# Designing a nanobody against glutaredoxin

The target is glutaredoxin from Oleidesulfovibrio.

Target sequence: MSLQTVAPGDLDARIEQTAQGIVLFHKELCPHCKNMEKVLAKFGAKNPDVELLAVDSEADPAVMEAYGVERVPSLVIVRGGRAVYTRTGLMNPKELTTLYHSV

Starting nanobody, numbered sequentially along the chain: QVQLQESGGGLEQPGGSLRLSCATSGVTYEFDMRGWYRQAPGKQRELVATFWSDGDTGYADFVEGRFTISRDNAKNTVYLQMNGLRPEDTAVYYCHAWDDDEDDDDDEEYWGQGTQVTVSS

Folding the sequences together gives this model.
Amino acid sequence: MSLQTVAPGDLDARIEQTAQGIVLFHKELCPHCKNMEKVLAKFGAKNPDVELLAVDSEADPAVMEAYGVERVPSLVIVRGGRAVYTRTGLMNPKELTTLYHSV
Amino acid sequence: QVQLQESGGGLEQPGGSLRLSCATSGVTYEFDMRGWYRQAPGKQRELVATFWSDGDTGYADFVEGRFTISRDNAKNTVYLQMNGLRPEDTAVYYCHAWDDDEDDDDDEEYWGQGTQVTVSS
Repeated sequence: MSLQTVAPGDLDARIEQTAQGIVLFHKELCPHCKNMEKVLAKFGAKNPDVELLAVDSEADPAVMEAYGVERVPSLVIVRGGRAVYTRTGLMNPKELTTLYHSV
Repeated sequence: QVQLQESGGGLEQPGGSLRLSCATSGVTYEFDMRGWYRQAPGKQRELVATFWSDGDTGYADFVEGRFTISRDNAKNTVYLQMNGLRPEDTAVYYCHAWDDDEDDDDDEEYWGQGTQVTVSS
């Protein structure tokens, strides 16, 4: 699956429409964020039913506080229209797969 | 058969430097991702640094600019240059390689045996 950008003001509504997904909180000029985009690309290729979303934390910094995100890159796992888990920092593709299925 | 072998660990003083090496044998292709992990006694293994096949790198927050991952493709070797060592860097350091198996859901993952890094107080 390809990563779809969501405007910060639309994120709440988009999450409510998402049965299963991952939201990447990122920003411009963020090499570690690019690293996580590659991880998500590998994950999405093997998990086509999982919706992959990205939100630019610099476009509206309040969105990070709303979801308890202190730093980027961070992933928020979505189940049944709700944010259910947050993980900050880098991980490899196998670690992401393990995390996703343990939630 | 793929083998990863770390070297370059040892005992250092705070503020010192070490260079870890990870030689790879048994394969003629590039992995999608290489990395370094570490594990202190009684703690979970944690990612230290990553190196993707396209040259992009990443580091754990605790690295704070002190470590650098690099690659020598001619030698099929990955390095971790560790500067500004601190006692909390004491751990066994593991070389890691990951490759996407596009034919099924099982990713190929390889680990070295580890090399001890000890930073005295």

All structures and binding effects here are model predictions, and experiments might show otherwise.

## Design 1: M33F/W52F/E109D

The binder's Met33 (CDR1) rests on target Asn92 and Pro93, and Glu109 (CDR3) grazes Asn92 and Lys94. Trp52 (CDR2) hydrogen-bonds to target Asn35 and covers Lys38, Val39, Lys42 and Pro93. What happens to predicted binding?

Result: Decline, and a large one. No reliable pose emerges. Losing tryptophan's broad ring is a plausible cause, but three swaps share the blame.

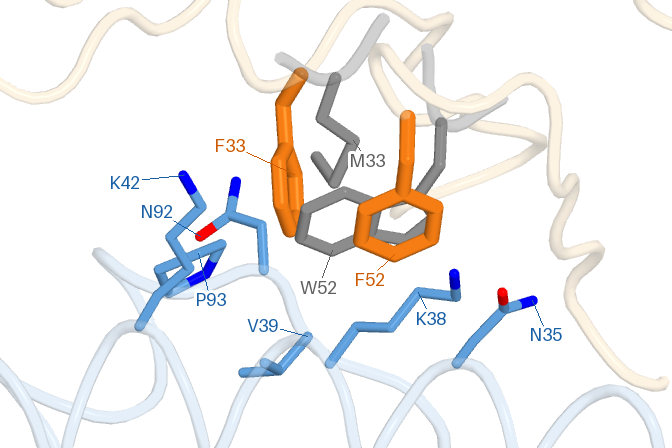
W52F and M33F near target Asn35, Lys38 and Pro93, with old side chains gray, new ones orange and target residues blue. These views use one predicted model apiece and draw its polar contacts as dashes; the description keeps to bonds found in a majority of the models.

## Design 2: W52R/T57D/D104N

Besides Trp52, this changes Thr57 (CDR2), which brushes target His32 and Asn35, and Asp104 (CDR3), which brushes Lys46. Do these swaps improve predicted binding, or are they a liability?

Result: A serious liability. The model cannot place the binder with confidence. Arginine may be repelled by target Lys38 and Lys42, though its effect is not isolated.

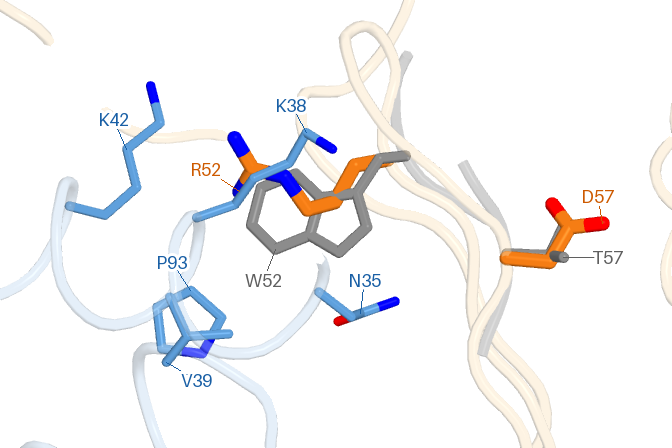
W52R and T57D overlaid near target Asn35, Lys38 and Lys42.

## Design 3: D54N

Asp54 in CDR2 forms a salt bridge with Lys38 on a target helix. Does asparagine tend to improve or spoil modelled binding?

Result: It tends to spoil it. Asn54 hardly reaches Lys38, and binder Asp100 stops packing against target Lys42. Asparagine has aspartate's shape, so the missing charge probably matters.

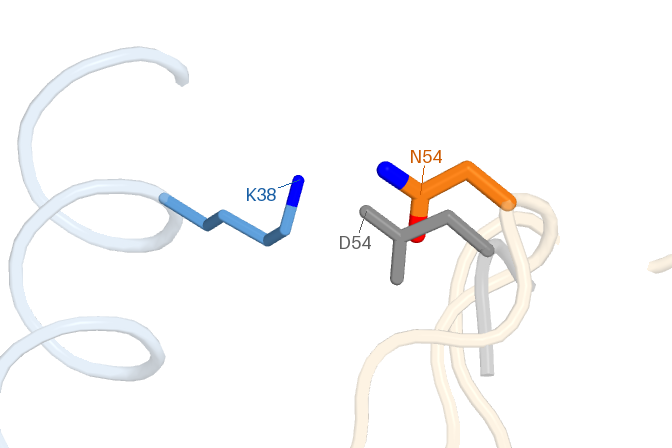
D54N beside target Lys38.

## Design 4: M33L

Met33 in CDR1 lies against target Asn92 and Pro93, where a loop meets a helix. What verdict describes the predicted effect on binding?

Result: Improvement. Leu33 keeps only the Asn92 contact, so the contacts do not explain the gain, although a less flexible side chain may cost less to hold still. This becomes the best design so far, and later swaps build on it.

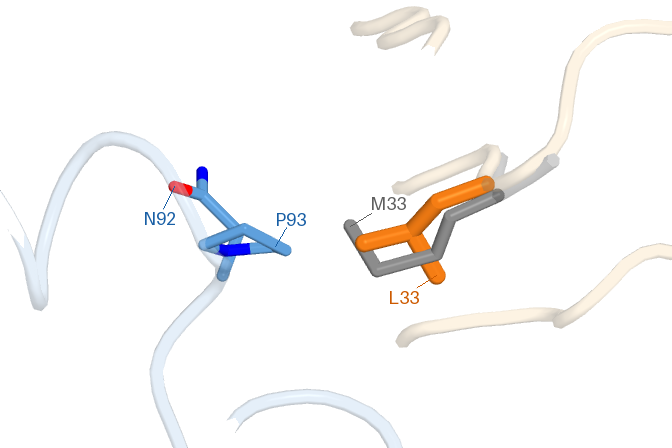
M33L beside target Asn92 and Pro93.

## Design 5: Y59R

Tyr59 in CDR2 makes a backbone hydrogen bond to target His32. Is arginine expected to help binding, or is it a liability?

Result: A liability. Arg59 keeps the bond and packs against His32, while binder Leu47 gains target Met91. These contacts do not explain the decline; added positive charge may suit this lysine-rich surface poorly.

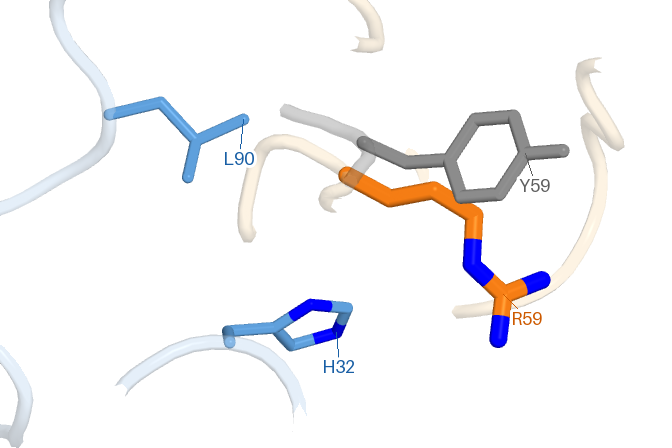
Y59R near target His32 and Leu90.

## Design 6: D107E

Asp107 in CDR3 forms a salt bridge with target Lys46. Would the longer glutamate tend to improve or spoil predicted binding?

Result: It seems to do neither, and the swap is not kept. Glu107 has no lasting target contact, which suggests that this bridge is dispensable.

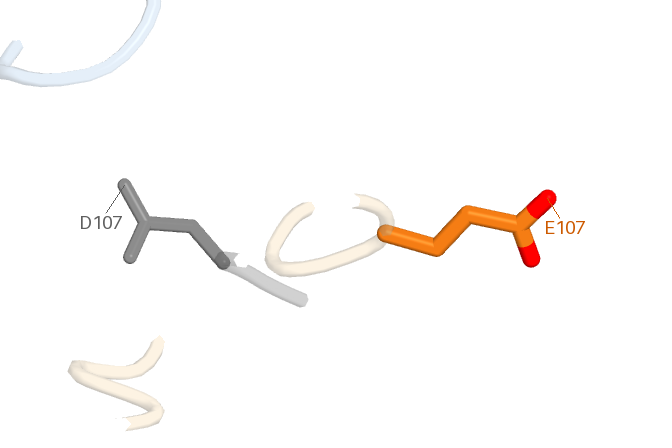
D107E in overlaid designs, with no target residue close enough to draw.

## Design 7: D54N

The binder's Asp54, paired with target Lys38, again becomes asparagine, now alongside Leu33. What is the predicted consequence for binding?

Result: Decline, this time steep. The bridge disappears and binder Asp100 again loses its packing on target Lys42. A new contact between binder Leu47 and target Met91 evidently cannot compensate.

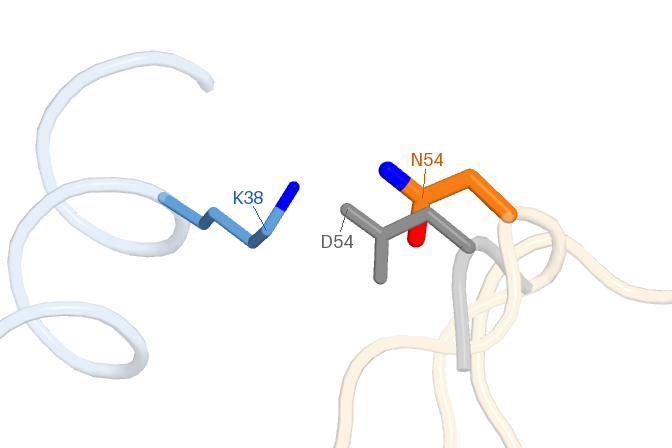
D54N next to target Lys38.

## Design 8: D54N/Y59R/D107E

The binder's Asp54, Tyr59 and Asp107 contact target Lys38, His32 and Lys46, respectively. Does changing all three improve modelled binding, or harm it?

Result: It harms it greatly, leaving no dependable pose. D54N and Y59R each hurt alone, so both may contribute.

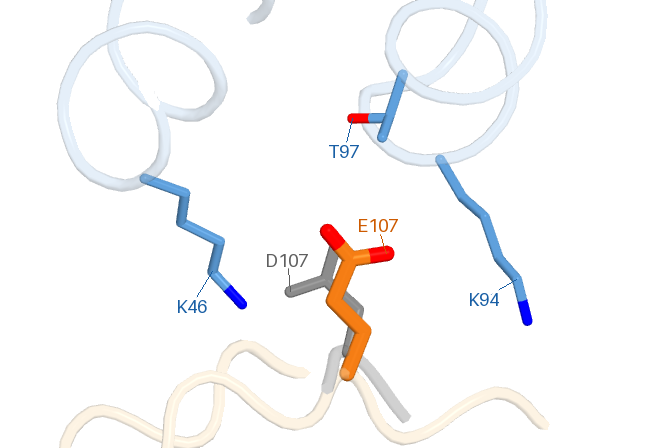
D107E with target Lys46, Lys94 and Thr97.

## Design 9: F31P/Y59R/D107E

Phe31 in CDR1 has no stable target contact, while binder Tyr59 and Asp107 bond to target His32 and Lys46. Do these swaps tend to improve or spoil predicted binding?

Result: They tend to spoil it. Pro31 stays clear of the target, Arg59 retains the backbone bond, and Glu107 skims target Pro93, Lys94 and Thr97. Y59R could account for the decline, leaving proline's effect unknown.

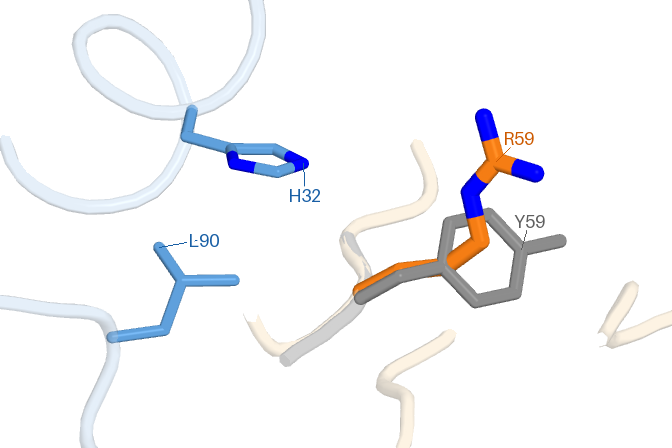
Y59R beside target His32 and Leu90.

## Design 10: D100N

Asp100 in CDR3 packs against target Lys42 and forms salt bridges with both Lys42 and Lys46. What verdict sums up the computed change in binding?

Result: Decline. Asn100 keeps only a hydrogen bond to Lys46. A neutral amide is probably a poor substitute for a carboxylate shared between two lysines.

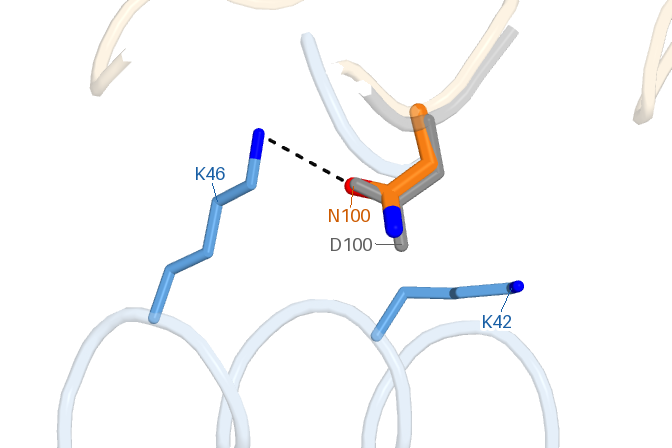
D100N with target Lys42 and Lys46.

## Design 11: D99E

Asp99 in CDR3 makes no persistent contact with the target. Is glutamate predicted to be an asset to binding, or a liability?

Result: Neither; it is about neutral and is not kept. Glu99 also stays off the target and preserves the charge, so presumably little changes.

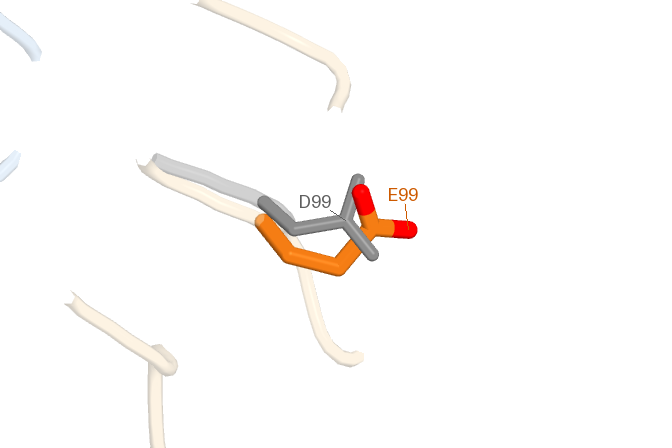
D99E, with no target residue near enough to show.

## Design 12: Y59R/D106E/D107E

Binder Tyr59 bonds to target His32. In CDR3, Asp106 has no regular partner and Asp107 pairs with target Lys46. Is this combination likely to improve or spoil modelled binding?

Result: It tends to spoil it. Glu106 grazes Lys46, while Glu107 packs against target Lys94 and hydrogen-bonds to Thr97. Binder Asp100 loses its packing on target Lys42. That loss or Y59R may outweigh the new contacts.

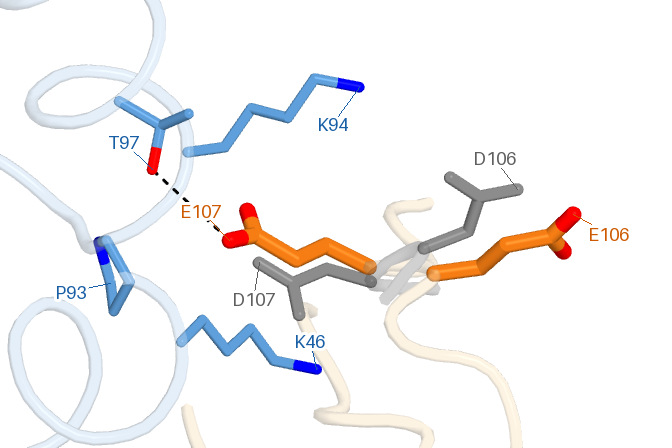
D107E and D106E near target Lys46, Lys94 and Thr97.

## Design 13: D54S

Small, polar serine replaces the binder aspartate that pairs with target Lys38. How does predicted binding respond?

Result: Decline. Ser54 scarcely meets Lys38. Binder Leu47, Thr50 and Tyr59 gain packing on target Met91, Leu90 and His32, respectively, but apparently cannot make up for the salt bridge.

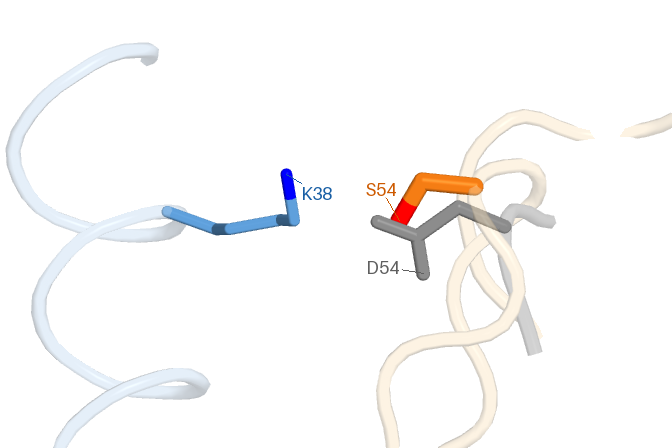
D54S beside target Lys38.

## Design 14: D54T/T57A/Y59A

In CDR2, Asp54 pairs with target Lys38, Thr57 brushes His32 and Asn35, and Tyr59 bonds to His32. Are these swaps expected to improve binding, or are they a liability?

Result: A major liability. Thr54 loses the bridge, Ala57 skims target Pro31 and Asn35, and Ala59 keeps the backbone bond. Binder Glu109 gains a bridge to target Lys94. The outcome fits a need for charge at position 54, though the alanines may also contribute.

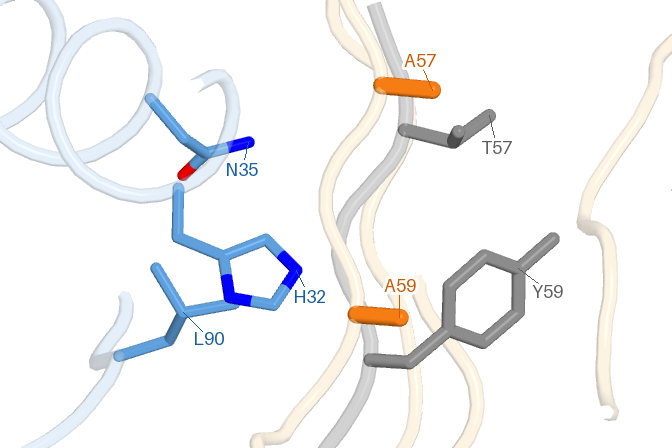
Y59A and T57A near target His32, Asn35 and Leu90.

## Design 15: W52I

The binder's Trp52 hydrogen-bonds to target Asn35 and lies along Lys38, Val39 and Lys42 of the same helix. Does isoleucine tend to improve or spoil computed binding?

Result: It spoils it badly, and no trustworthy pose remains. This swap isolates position 52. Hydrophobicity alone seems insufficient, as isoleucine lacks both the flat ring and its hydrogen-bond donor.

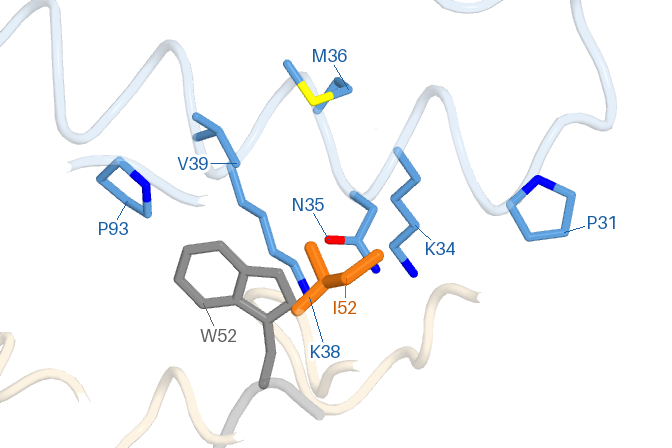
W52I overlaid near target Asn35, Lys38 and Val39.

## Design 16: D32E/W52N/D105N

Trp52 changes together with Asp32 (CDR1) and Asp105 (CDR3), which lightly touch target Lys42 and Lys46, respectively. Which word describes the predicted effect on binding?

Result: Decline, by a wide margin. The binder adopts a different pose: Glu32 and Asn52 hydrogen-bond to target Asn35, Asn52 meets target Pro31, and Asn105 has no stable partner. Tryptophan's bulk probably helps set the original orientation.

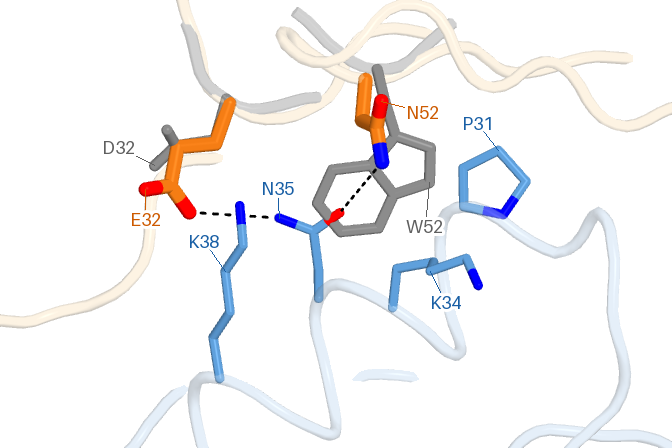
W52N and D32E in overlaid designs, near target Pro31, Asn35 and Lys38.

## Design 17: D56L/D101N/D104H

Asp56 in CDR2 packs against target Lys38 and forms a salt bridge with it. Asp101 and Asp104 in CDR3 make backbone hydrogen bonds to target Lys46. Do these swaps improve predicted binding, or are they a liability?

Result: They improve it, and all three join the best design so far. Leu56 spreads over target Lys34, Asn35 and Lys38. Asn101 keeps its backbone bond, His104 only grazes Lys46, and binder Trp52 loses target Pro93. Leucine may gain by covering the lysines' nonpolar stems while Asp54 still supplies charge, but no swap can be credited alone.

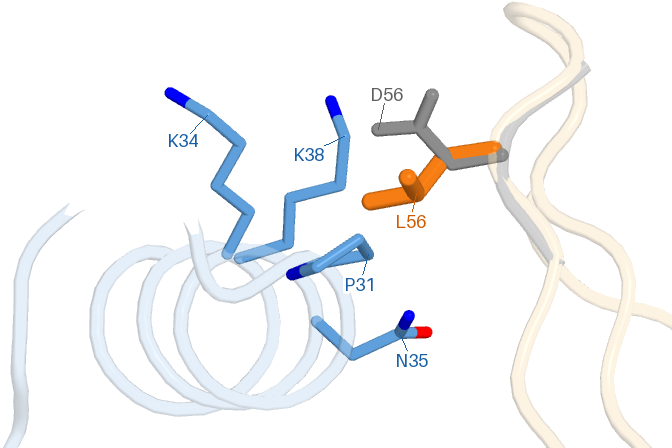
D56L near target Lys34, Asn35 and Lys38.

## Design 18: D32W/L56T/N101W

The binder's Asp32 brushes target Lys42, Leu56 covers Lys34, Asn35 and Lys38, and Asn101 bonds to Lys46. Would these swaps tend to improve or spoil modelled binding?

Result: They spoil it severely, with no credible pose. Threonine may cover too little of the helix, or the tryptophans may crowd the interface; the effects cannot be separated.

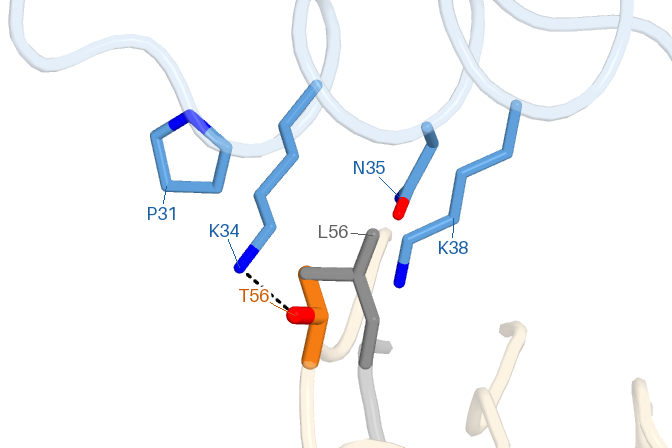
L56T near target Lys34, Asn35 and Lys38.

## Design 19: G58Y

Gly58 in CDR2 makes glancing contact with target His32, Asn35 and Leu90. What does tyrosine do to predicted binding?

Result: Decline, and a sharp one. Tyr58 packs against all three and hydrogen-bonds to His32. However, binder Leu56 loses target Lys34 and Asn35, and binder Leu33 shifts from target Asn92 to Pro93. The ring may wedge the surfaces apart.

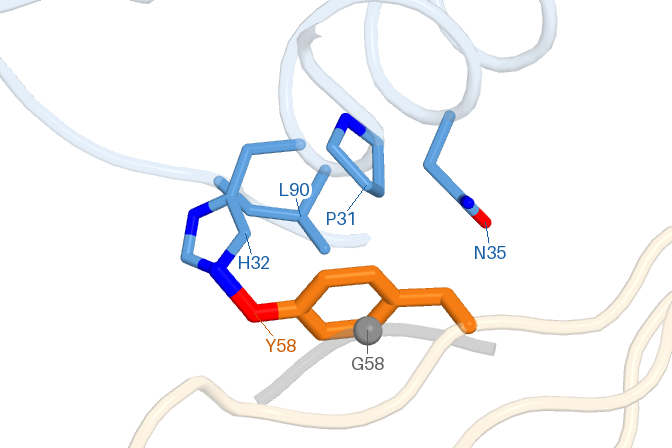
G58Y near target His32, Asn35 and Leu90.

## The best design overall

Design 17 carries M33L/D56L/D101N/D104H. It has a confidently modelled interface and is predicted to bind far better than the starting nanobody.

Final sequence: QVQLQESGGGLEQPGGSLRLSCATSGVTYEFDLRGWYRQAPGKQRELVATFWSDGLTGYADFVEGRFTISRDNAKNTVYLQMNGLRPEDTAVYYCHAWDDNEDHDDDEEYWGQGTQVTVSS

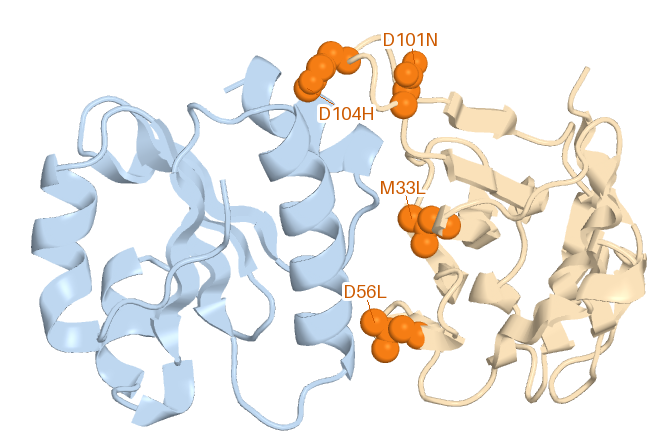
The final complex, with the target pale blue, the binder pale orange and side chains changed from the start as orange spheres.

## What this target wants

The predictions favor a binder that covers the target helix from Lys34 to Lys46 with both nonpolar surface and well-placed negative charge. On the binder, that means tryptophan at 52, aspartate at 54 for target Lys38, and aspartate at 100 for target Lys42 and Lys46. Leucine is favored at 33, against target Asn92. It also appears to suit 56, although that gain comes together with Asn101 and His104.

Binder Tyr37, Leu47, Thr50, Asp61 and Trp98 also contact the target in the model, but their importance is untested. Positions 99 and 107 tolerate glutamate without benefit.

The predictions argue against replacing the binder's Trp52, neutralizing Asp54 or Asp100, putting arginine at 59, or filling the space at Gly58 with a bulky ring. Extra contacts do not reliably improve predicted binding, especially when established ones are lost.